User: The target is a predicted cysteine synthase from Clostridium kluyveri, possibly just one domain of it.

Target sequence: MIEDVEEKGLINKDTVIIEPISGNTGIGLAFVAAAKRYHIIITMPESMSDERKKPLKALNVELILTPAKDGMKGAIRRAEELSFQIENSFQPQQ

Starting nanobody, numbered sequentially: QVQLVESGGGLVQAGGSLRLSCAASGFTGSVWRMEWYRQAPGKEREGVAADESDGHGTRYADSVKGRFTISRDNAKNTVYLQMNSLKPEDTAVYYCNVLLRLEPNIYLLYWGQGTQVTVSA

Predicted starting complex, target first:
């Protein structure tokens, strides 16, 4: 994915990648983005277990915890809001 | 407990000005980012202004550029929204949020309760 969007010129080294996740789906993306030194922001509900947060902490990515009461929809909405607020940003698979 | 208190809303005539305040308290650590959003009746909440404290710059919605100014007082953990040349279409509930740094790369999002701004023709 990241290599494909790079080839298409959709992102550059200054682009902020923004991805909401609800489990292991975004770990692979976070790993690749961290390895390539892209700035990545992950949104997820604060109610997610520590076991799901540990891999992201180990990768040292930016993690935004959203209100538990808003569930996964809250994390998705926050990713969309950040994409609007951050001029050079990209949401994979959106 | 974290508290986020907006104030400064009210009724104003078109062309007037208001200054909104949002004060954060009740937490340990630092405030990373503060933002203003608004929601008009029947519409989705939209971003208005953001203060990215670490040099990412400020951002404004196109509809408010040149009229609204975001600023921050770090000593008070307070963000302000100076709203000039107000128009009836600026009528909305204005919300602030804050991203609190829990750990170096981990932030927690809190929202305020909102403050009503009504701009009459």
């Amino acid at each position: 994915m990241i290599e494909d969007v790079e080839e298409k010129g959709l992102i550059n080294k200054d682009t902020v990648i923004i991805e909401p996740i609800s489990g292991n789906t975004g770990i692979g993306l976070a790993f690749v983005a961290a390895a390539k030194r892209y700035h990545i922001i992950i949104t997820m509900p604060e109610s997610m277990s520590d076991e799901r947060k540990k891999p992201l902490k180990a990768l040292n990515v930016e993690l935004i915890l959203t209100p538990a009461k808003d569930g996964m929809k809250g994390a998705i909405r926050r990713a969309e809001e950040l994409s609007f607020q951050i001029e050079n940003s990209f949401q994979p698979q959106q | 407990q974290v508290q986020l208190v907006e104030s400064g809303g009210g009724l104003v005539q078109a062309g007037g000005s208001l200054r909104l305040s949002c004060a954060a308290s009740g937490f340990t650590g630092s405030v990373w980012r503060m933002e203003w959003y608004r929601q008009a009746p029947g519409k989705e909440r939209e971003g208005v202004a953001a203060d990215e404290s670490d040099g990412h710059g400020t951002r404004y919605a196109d509809s408010v550029k040149g009229r609204f100014t975001i600023s921050r007082d770090n000593a008070k953990n307070t963000v302000y929204l100076q709203m000039n040349s107000l128009k009836p279409e600026d009528t909305a509930v204005y919300y602030c949020n804050v991203l609190l740094r829990l750990e170096p790369n981990i932030y927690l999002l809190y929202w305020g309760q909102g403050t009503q701004v009504t701009v009459s023709a």

Expert: All structures and outcomes here are computed, and none is measured experimentally.

User: What about proline in place of both framework Gly47 and CDR3 Asn105, with leucine in place of CDR3 Glu103? On the target, Gly47 grazes Gln85, Glu103 salt-bridges Lys57, and Asn105 hydrogen-bonds to Asn60 and the Leu63 backbone.

Expert: The modelled interface deteriorates. Pro47 meets target Phe84 and Pro105 keeps the backbone bond, but the salt bridge and Asn60 hydrogen bond disappear, probably outweighing the added packing.

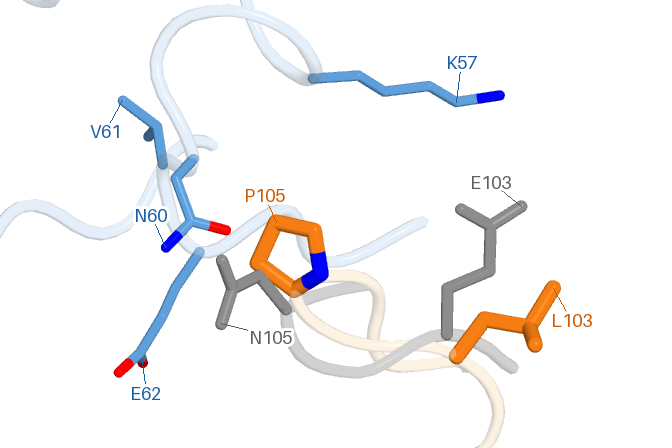
Proline at 105 and leucine at 103 near target Lys57 and Asn60, with old side chains gray, new ones orange and target residues blue. Throughout, dashed lines are the polar contacts of just the one model drawn; the description keeps to bonds found in a majority of the models.

User: In CDR3, suppose leucine goes in place of Ile106, tryptophan in place of Tyr107 and phenylalanine in place of Leu108? The originals touch target Lys57, Glu46 and the strand from Glu62 to Leu65.

Expert: That is a predicted loss. Leu106 leaves target Lys57, while the larger rings find no new partners, so their bulk apparently adds little.

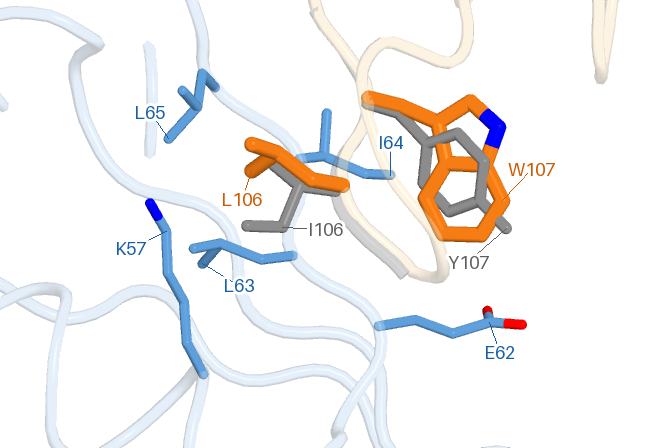
Tryptophan at 107 and leucine at 106 beside target Lys57 and Glu62 through Leu65.

User: And asparagine in place of Gly47, arginine in place of Asn105 and valine in place of Ile106? These sit against target Gln85, Asn60 and the Lys57, Leu63, Leu65 patch, respectively.

Expert: This candidate is predicted to stabilize the complex and becomes the incumbent. Arg105 hydrogen-bonds to the target's Asn60 backbone, Val106 retains isoleucine's partners, and binder Leu109 reaches target Pro67. The loop may sit better, though no edit is isolated.

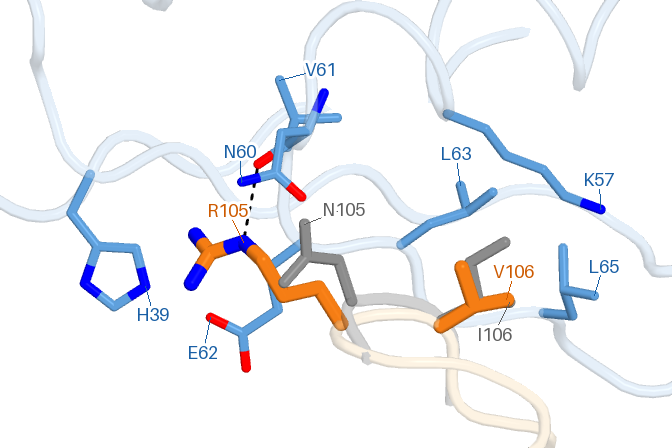
Arginine at 105 and valine at 106 near target Lys57, Asn60, Leu63 and Leu65.

User: Next is histidine in place of Asn47, proline in place of Arg105 and isoleucine in place of CDR3 Leu109. Asn47 skims target Gln85, Arg105 holds Asn60, and Leu109 contacts Thr66, Pro67 and Arg78.

Expert: It is far less likely to bind, by the model, which cannot place it reliably. Branching near the backbone may fit poorly at 109, but that is speculation.

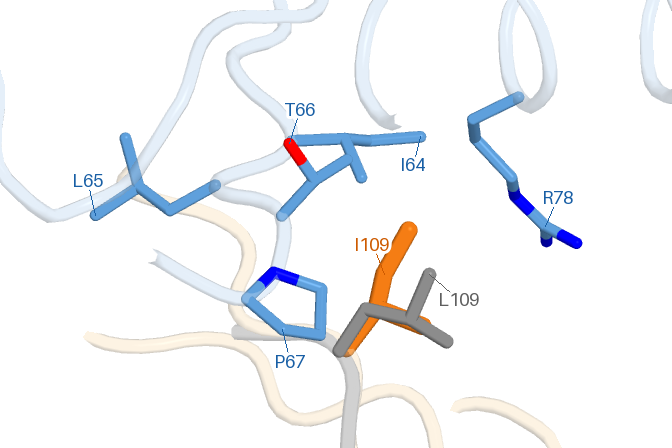
Isoleucine at 109, laid onto the earlier pose, near target Thr66, Pro67 and Arg78.

User: What if CDR3 takes isoleucine in place of both Leu99 and Leu109, and arginine in place of Leu108? Leu99 brushes target Ile64 and Arg78, Leu108 meets Glu46 and Leu65, and Leu109 covers Pro67.

Expert: A large loss is predicted. Arg108 salt-bridges target Glu46, but Ile109 loses Pro67 and Ile99 loses Ile64, suggesting that leucine's shape matters.

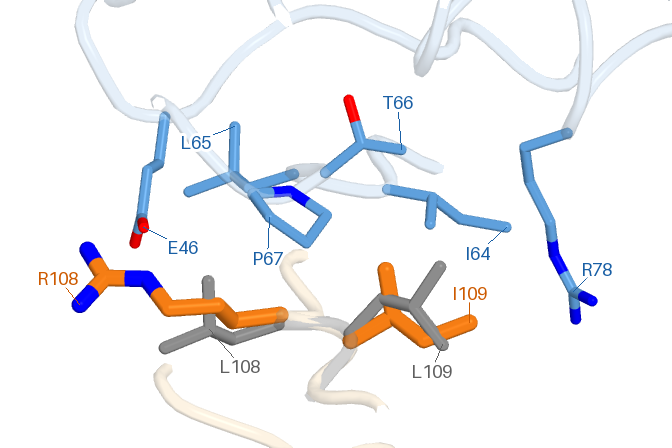
Isoleucine at 109 and arginine at 108 near target Glu46, Pro67 and Arg78.

User: How about serine in place of Leu99 and arginine in place of both Tyr107 and CDR3 Tyr110? Tyr107 lies against target Glu62; the others lightly touch Ile64, Arg78 and Glu46.

Expert: This is predicted to be very harmful, and no dependable arrangement emerges. Removing so much hydrophobic surface may unsettle the loop.

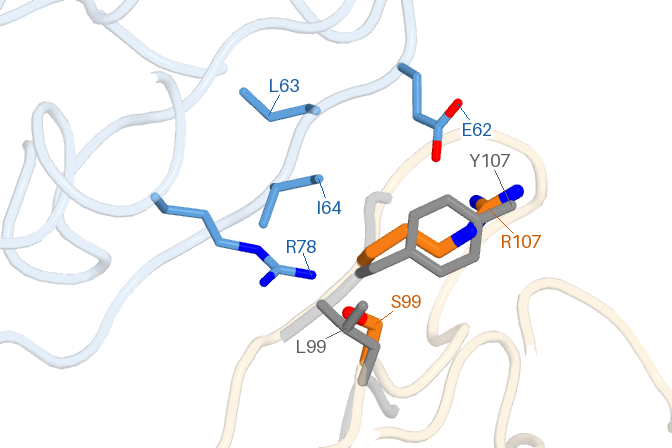
Arginine at 107 and serine at 99 near target Glu62, Ile64 and Arg78.

User: Consider aspartate in place of Glu103, tyrosine in place of Val106 and valine in place of Leu108. Glu103 pairs with target Lys57, and the other two flank Leu65.

Expert: The model predicts strong destabilization and leaves the placement uncertain. Aspartate might fall short of the target lysine, or tyrosine might crowd the strand.

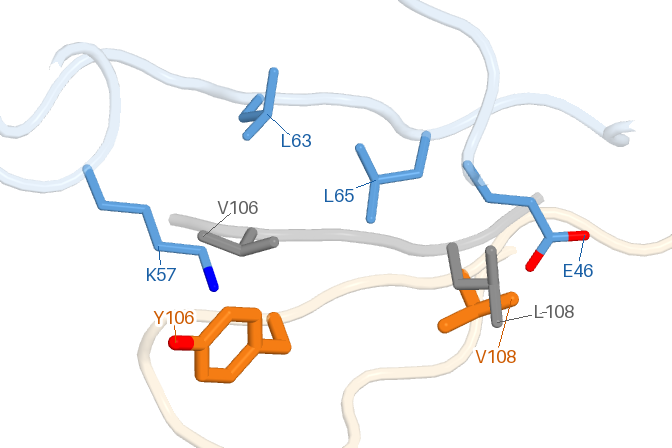
Tyrosine at 106 and valine at 108, laid onto the earlier pose, near target Glu46, Lys57 and Leu65.

User: What of glutamine in place of both CDR1 Gly29 and Leu108, with asparagine in place of CDR2 Glu52? Only Leu108 steadily touches the target, at Glu46 and Leu65.

Expert: The modelled interface improves, making this the incumbent. Gln108 keeps both contacts and hydrogen-bonds to target Glu46, plausibly because an amide suits a carboxylate better than leucine does. The other edits make no steady contact but could help indirectly.

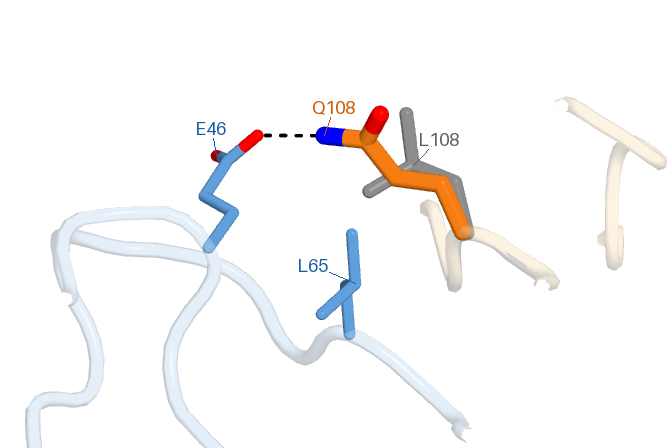
Glutamine at 108 beside target Glu46 and Leu65.

User: Now take arginine in place of CDR3 Asn97, serine in place of Glu103 and lysine in place of Arg105. Their target partners are Arg78, faintly, then Lys57, then Asn60 and Val61.

Expert: Binding becomes much less likely, by the model, with no trustworthy geometry. Serine cannot form the salt bridge, and Arg97 may repel target Arg78.

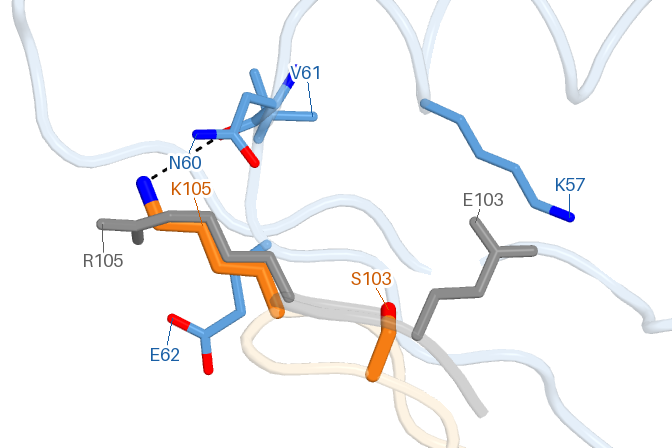
Lysine at 105 and serine at 103 near target Lys57, Asn60 and Val61.

User: And glycine in place of Asn47, with glutamate in place of both Val106 and Gln108? These currently meet target Gln85, Leu63, and Glu46 with Leu65.

Expert: The combination is predicted to be harmful. Glu106 gains a salt bridge to target Lys57 but leaves Leu63, while Glu108 faces Glu46, where repulsion probably replaces the hydrogen bond.

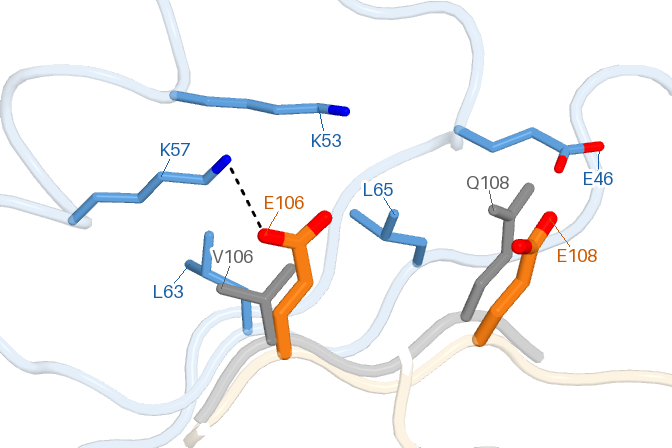
Glutamates at 106 and 108 near target Glu46, Lys57, Leu63 and Leu65.

User: Suppose aspartate goes in place of Arg105, and arginine in place of both Tyr107, which touches target Glu62, and Gln108, which bonds to Glu46? Arg105 holds target Asn60 and Val61.

Expert: The complex is predicted to be destabilized. Both new arginines form salt bridges with those glutamates, but Asp105 retains only its backbone bond. Exposed charge pairs may not repay the lost contacts.

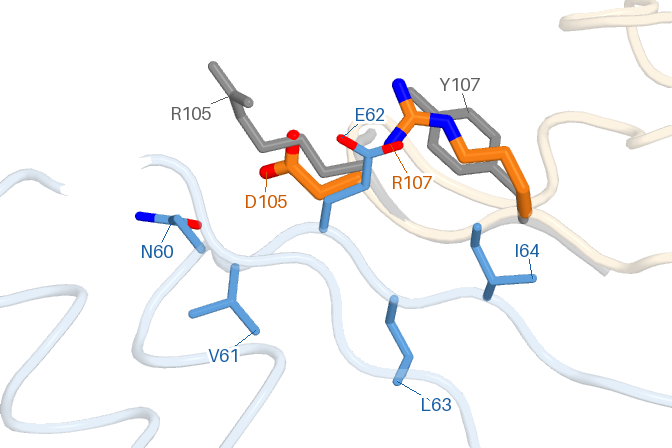
Arginine at 107 and aspartate at 105 near target Asn60, Val61 and Glu62.

User: What about leucine in place of Arg105, asparagine in place of Gln108 and tryptophan in place of Leu109? The old side chains reach target Asn60, Glu46 and the Thr66, Pro67, Arg78 patch.

Expert: The predicted loss is severe, and the model settles on no clear docking. Tryptophan may be too large for that patch, though either other edit could contribute.

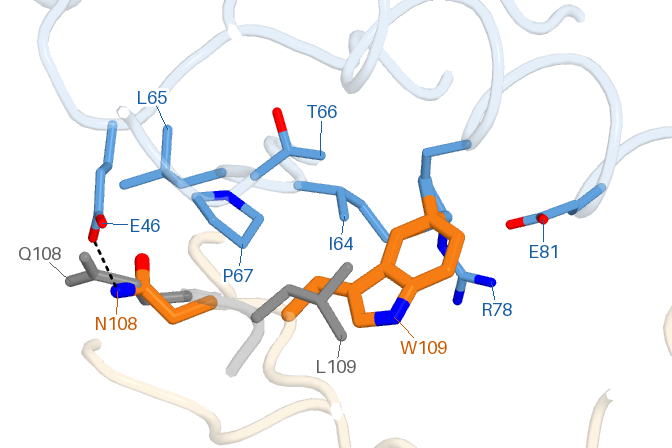
Tryptophan at 109 and asparagine at 108 near target Glu46, Pro67 and Arg78.

User: How does leucine in place of Asn47 fare, with tyrosine in place of Val106 and valine in place of Tyr107? The originals rest on target Gln85, Leu63 and Glu62.

Expert: The modelled interface deteriorates sharply. Val107 loses target Glu62, while the other contacts and the backbone bonds persist, which hardly explains so large a drop.

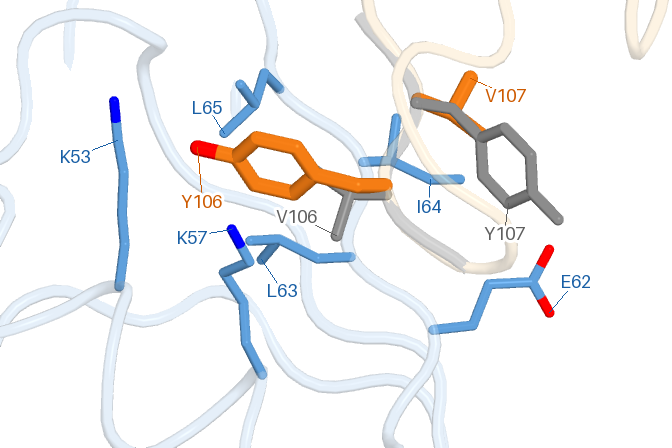
Valine at 107 and tyrosine at 106 beside target Glu62 through Leu65.

User: What if threonine goes in place of both Asn52 and Gln108, and tryptophan in place of CDR2 Ser53? Only Gln108 has steady target partners, Glu46 and Leu65.

Expert: This is predicted to be harmless but no advance, so the incumbent stays. Trp53 nestles among target Ile41, Ile64, Leu82 and Ile86 and hydrogen-bonds to Glu62. Thr108 loses the Glu46 bond, so the effects may cancel.

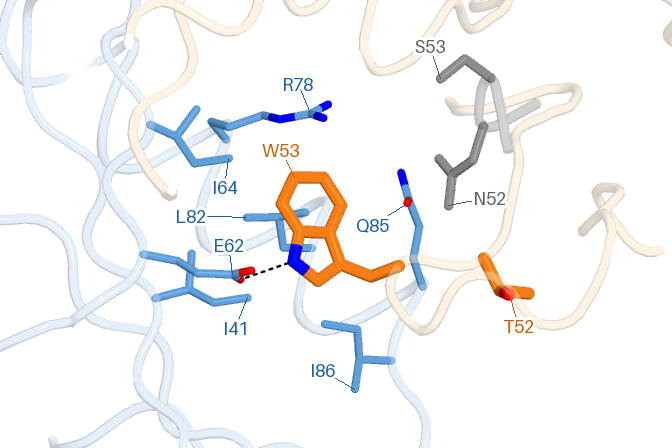
Tryptophan at 53 and threonine at 52 near target Ile41, Ile64, Leu82 and Ile86, with the old binder laid onto the new pose.

User: Then glutamate in place of Leu99, glycine in place of Arg105 and isoleucine in place of Tyr107? These touch target Ile64, Asn60 with Val61, and Glu62.

Expert: The model predicts a loss. Glu99 salt-bridges target Arg78 and Ile107 meets Ile64, but contacts with Asn60, Val61 and Glu62 vanish, probably loosening that end of the strand.

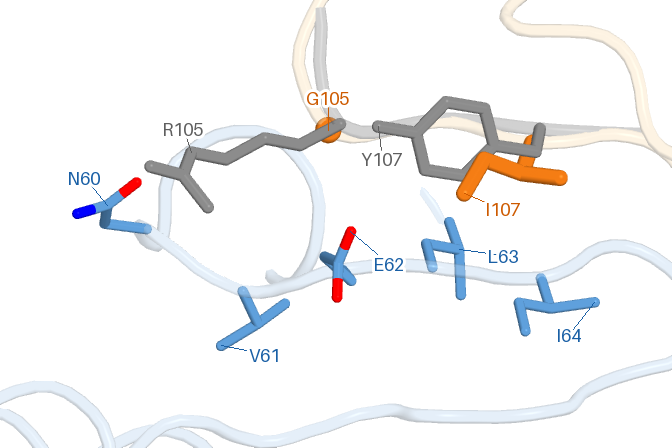
Isoleucine at 107 and glycine at 105 near target Asn60 through Ile64.

User: And arginine in place of Leu99, histidine in place of Arg105 and isoleucine in place of Val106? The present residues contact target Ile64, Asn60 and Leu63.

Expert: That is predicted to destabilize the complex greatly, leaving its geometry unresolved. The starting design accommodates Ile106, so suspicion falls on the others, perhaps Arg99 approaching target Arg78.

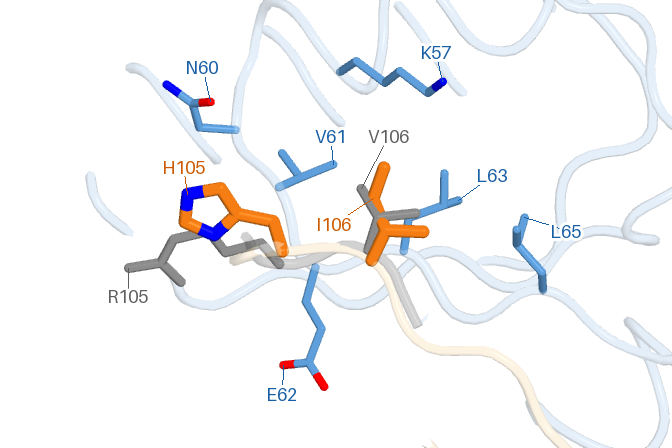
Histidine at 105 and isoleucine at 106 near target Asn60, Leu63 and Leu65.

User: What about glycine in place of both Asn47 and CDR2 Ala50, with isoleucine in place of CDR2 Asp51? Only Asn47 steadily touches the target, at Gln85.

Expert: These edits are predicted to be helpful and carry forward. Ile51 makes no steady contact and the glycines only graze the target, but binder Glu35 now meets target Gln85, and binder Arg59 engages Phe84 and its backbone. Binder Arg33 also escapes the like charge of target Arg78. Removing side chains may let the helix settle closer.

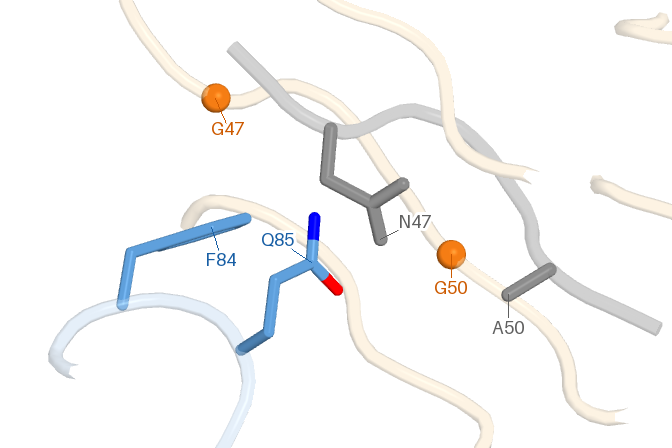
Glycines at 47 and 50 near target Phe84 and Gln85.

User: Which design is best overall, and what does this target want?

Expert: That candidate is best, with a confidently modelled interface and a large predicted gain over the start.

Final sequence: QVQLVESGGGLVQAGGSLRLSCAASGFTQSVWRMEWYRQAPGKEREGVAGINSDGHGTRYADSVKGRFTISRDNAKNTVYLQMNSLKPEDTAVYYCNVLLRLEPRVYQLYWGQGTQVTVSA

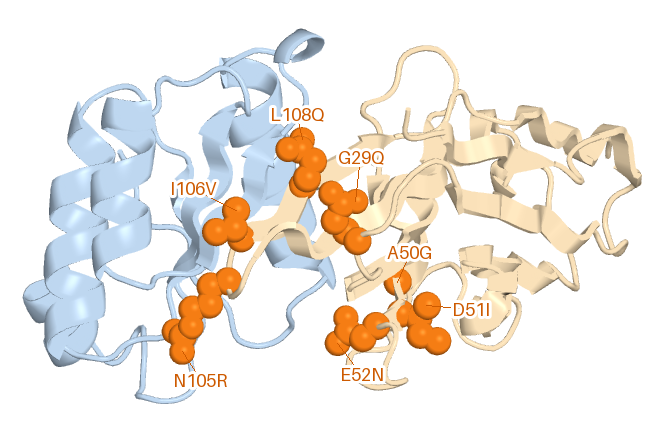
The final complex, with the target pale blue, the binder pale orange and side chains differing from the start as orange spheres.

The predictions favor a CDR3 whose backbone, at 105, 107 and 109, pairs with the target strand at Leu63 and Leu65. Around it they favor Glu103 for target Lys57, arginine at 105 for Asn60, a compact hydrophobe at 106, tyrosine at 107 over Glu62 and Ile64, a neutral hydrogen-bond donor at 108 for Glu46, and leucine at 109 against Pro67 and Arg78.

Along the target helix, they favor binder Glu35 and Tyr37 for Arg78, Arg45 for Glu81, and Arg33 and Arg59 around Phe84 and Gln85, with glycines at 47 and 50 apparently leaving room.

Since edits come in groups, individual preferences remain inferences. The predictions disfavor replacing Leu99, Glu103 or Leu109, putting tyrosine at 106, facing target Glu46 with another acid, and trading existing packing for new salt bridges.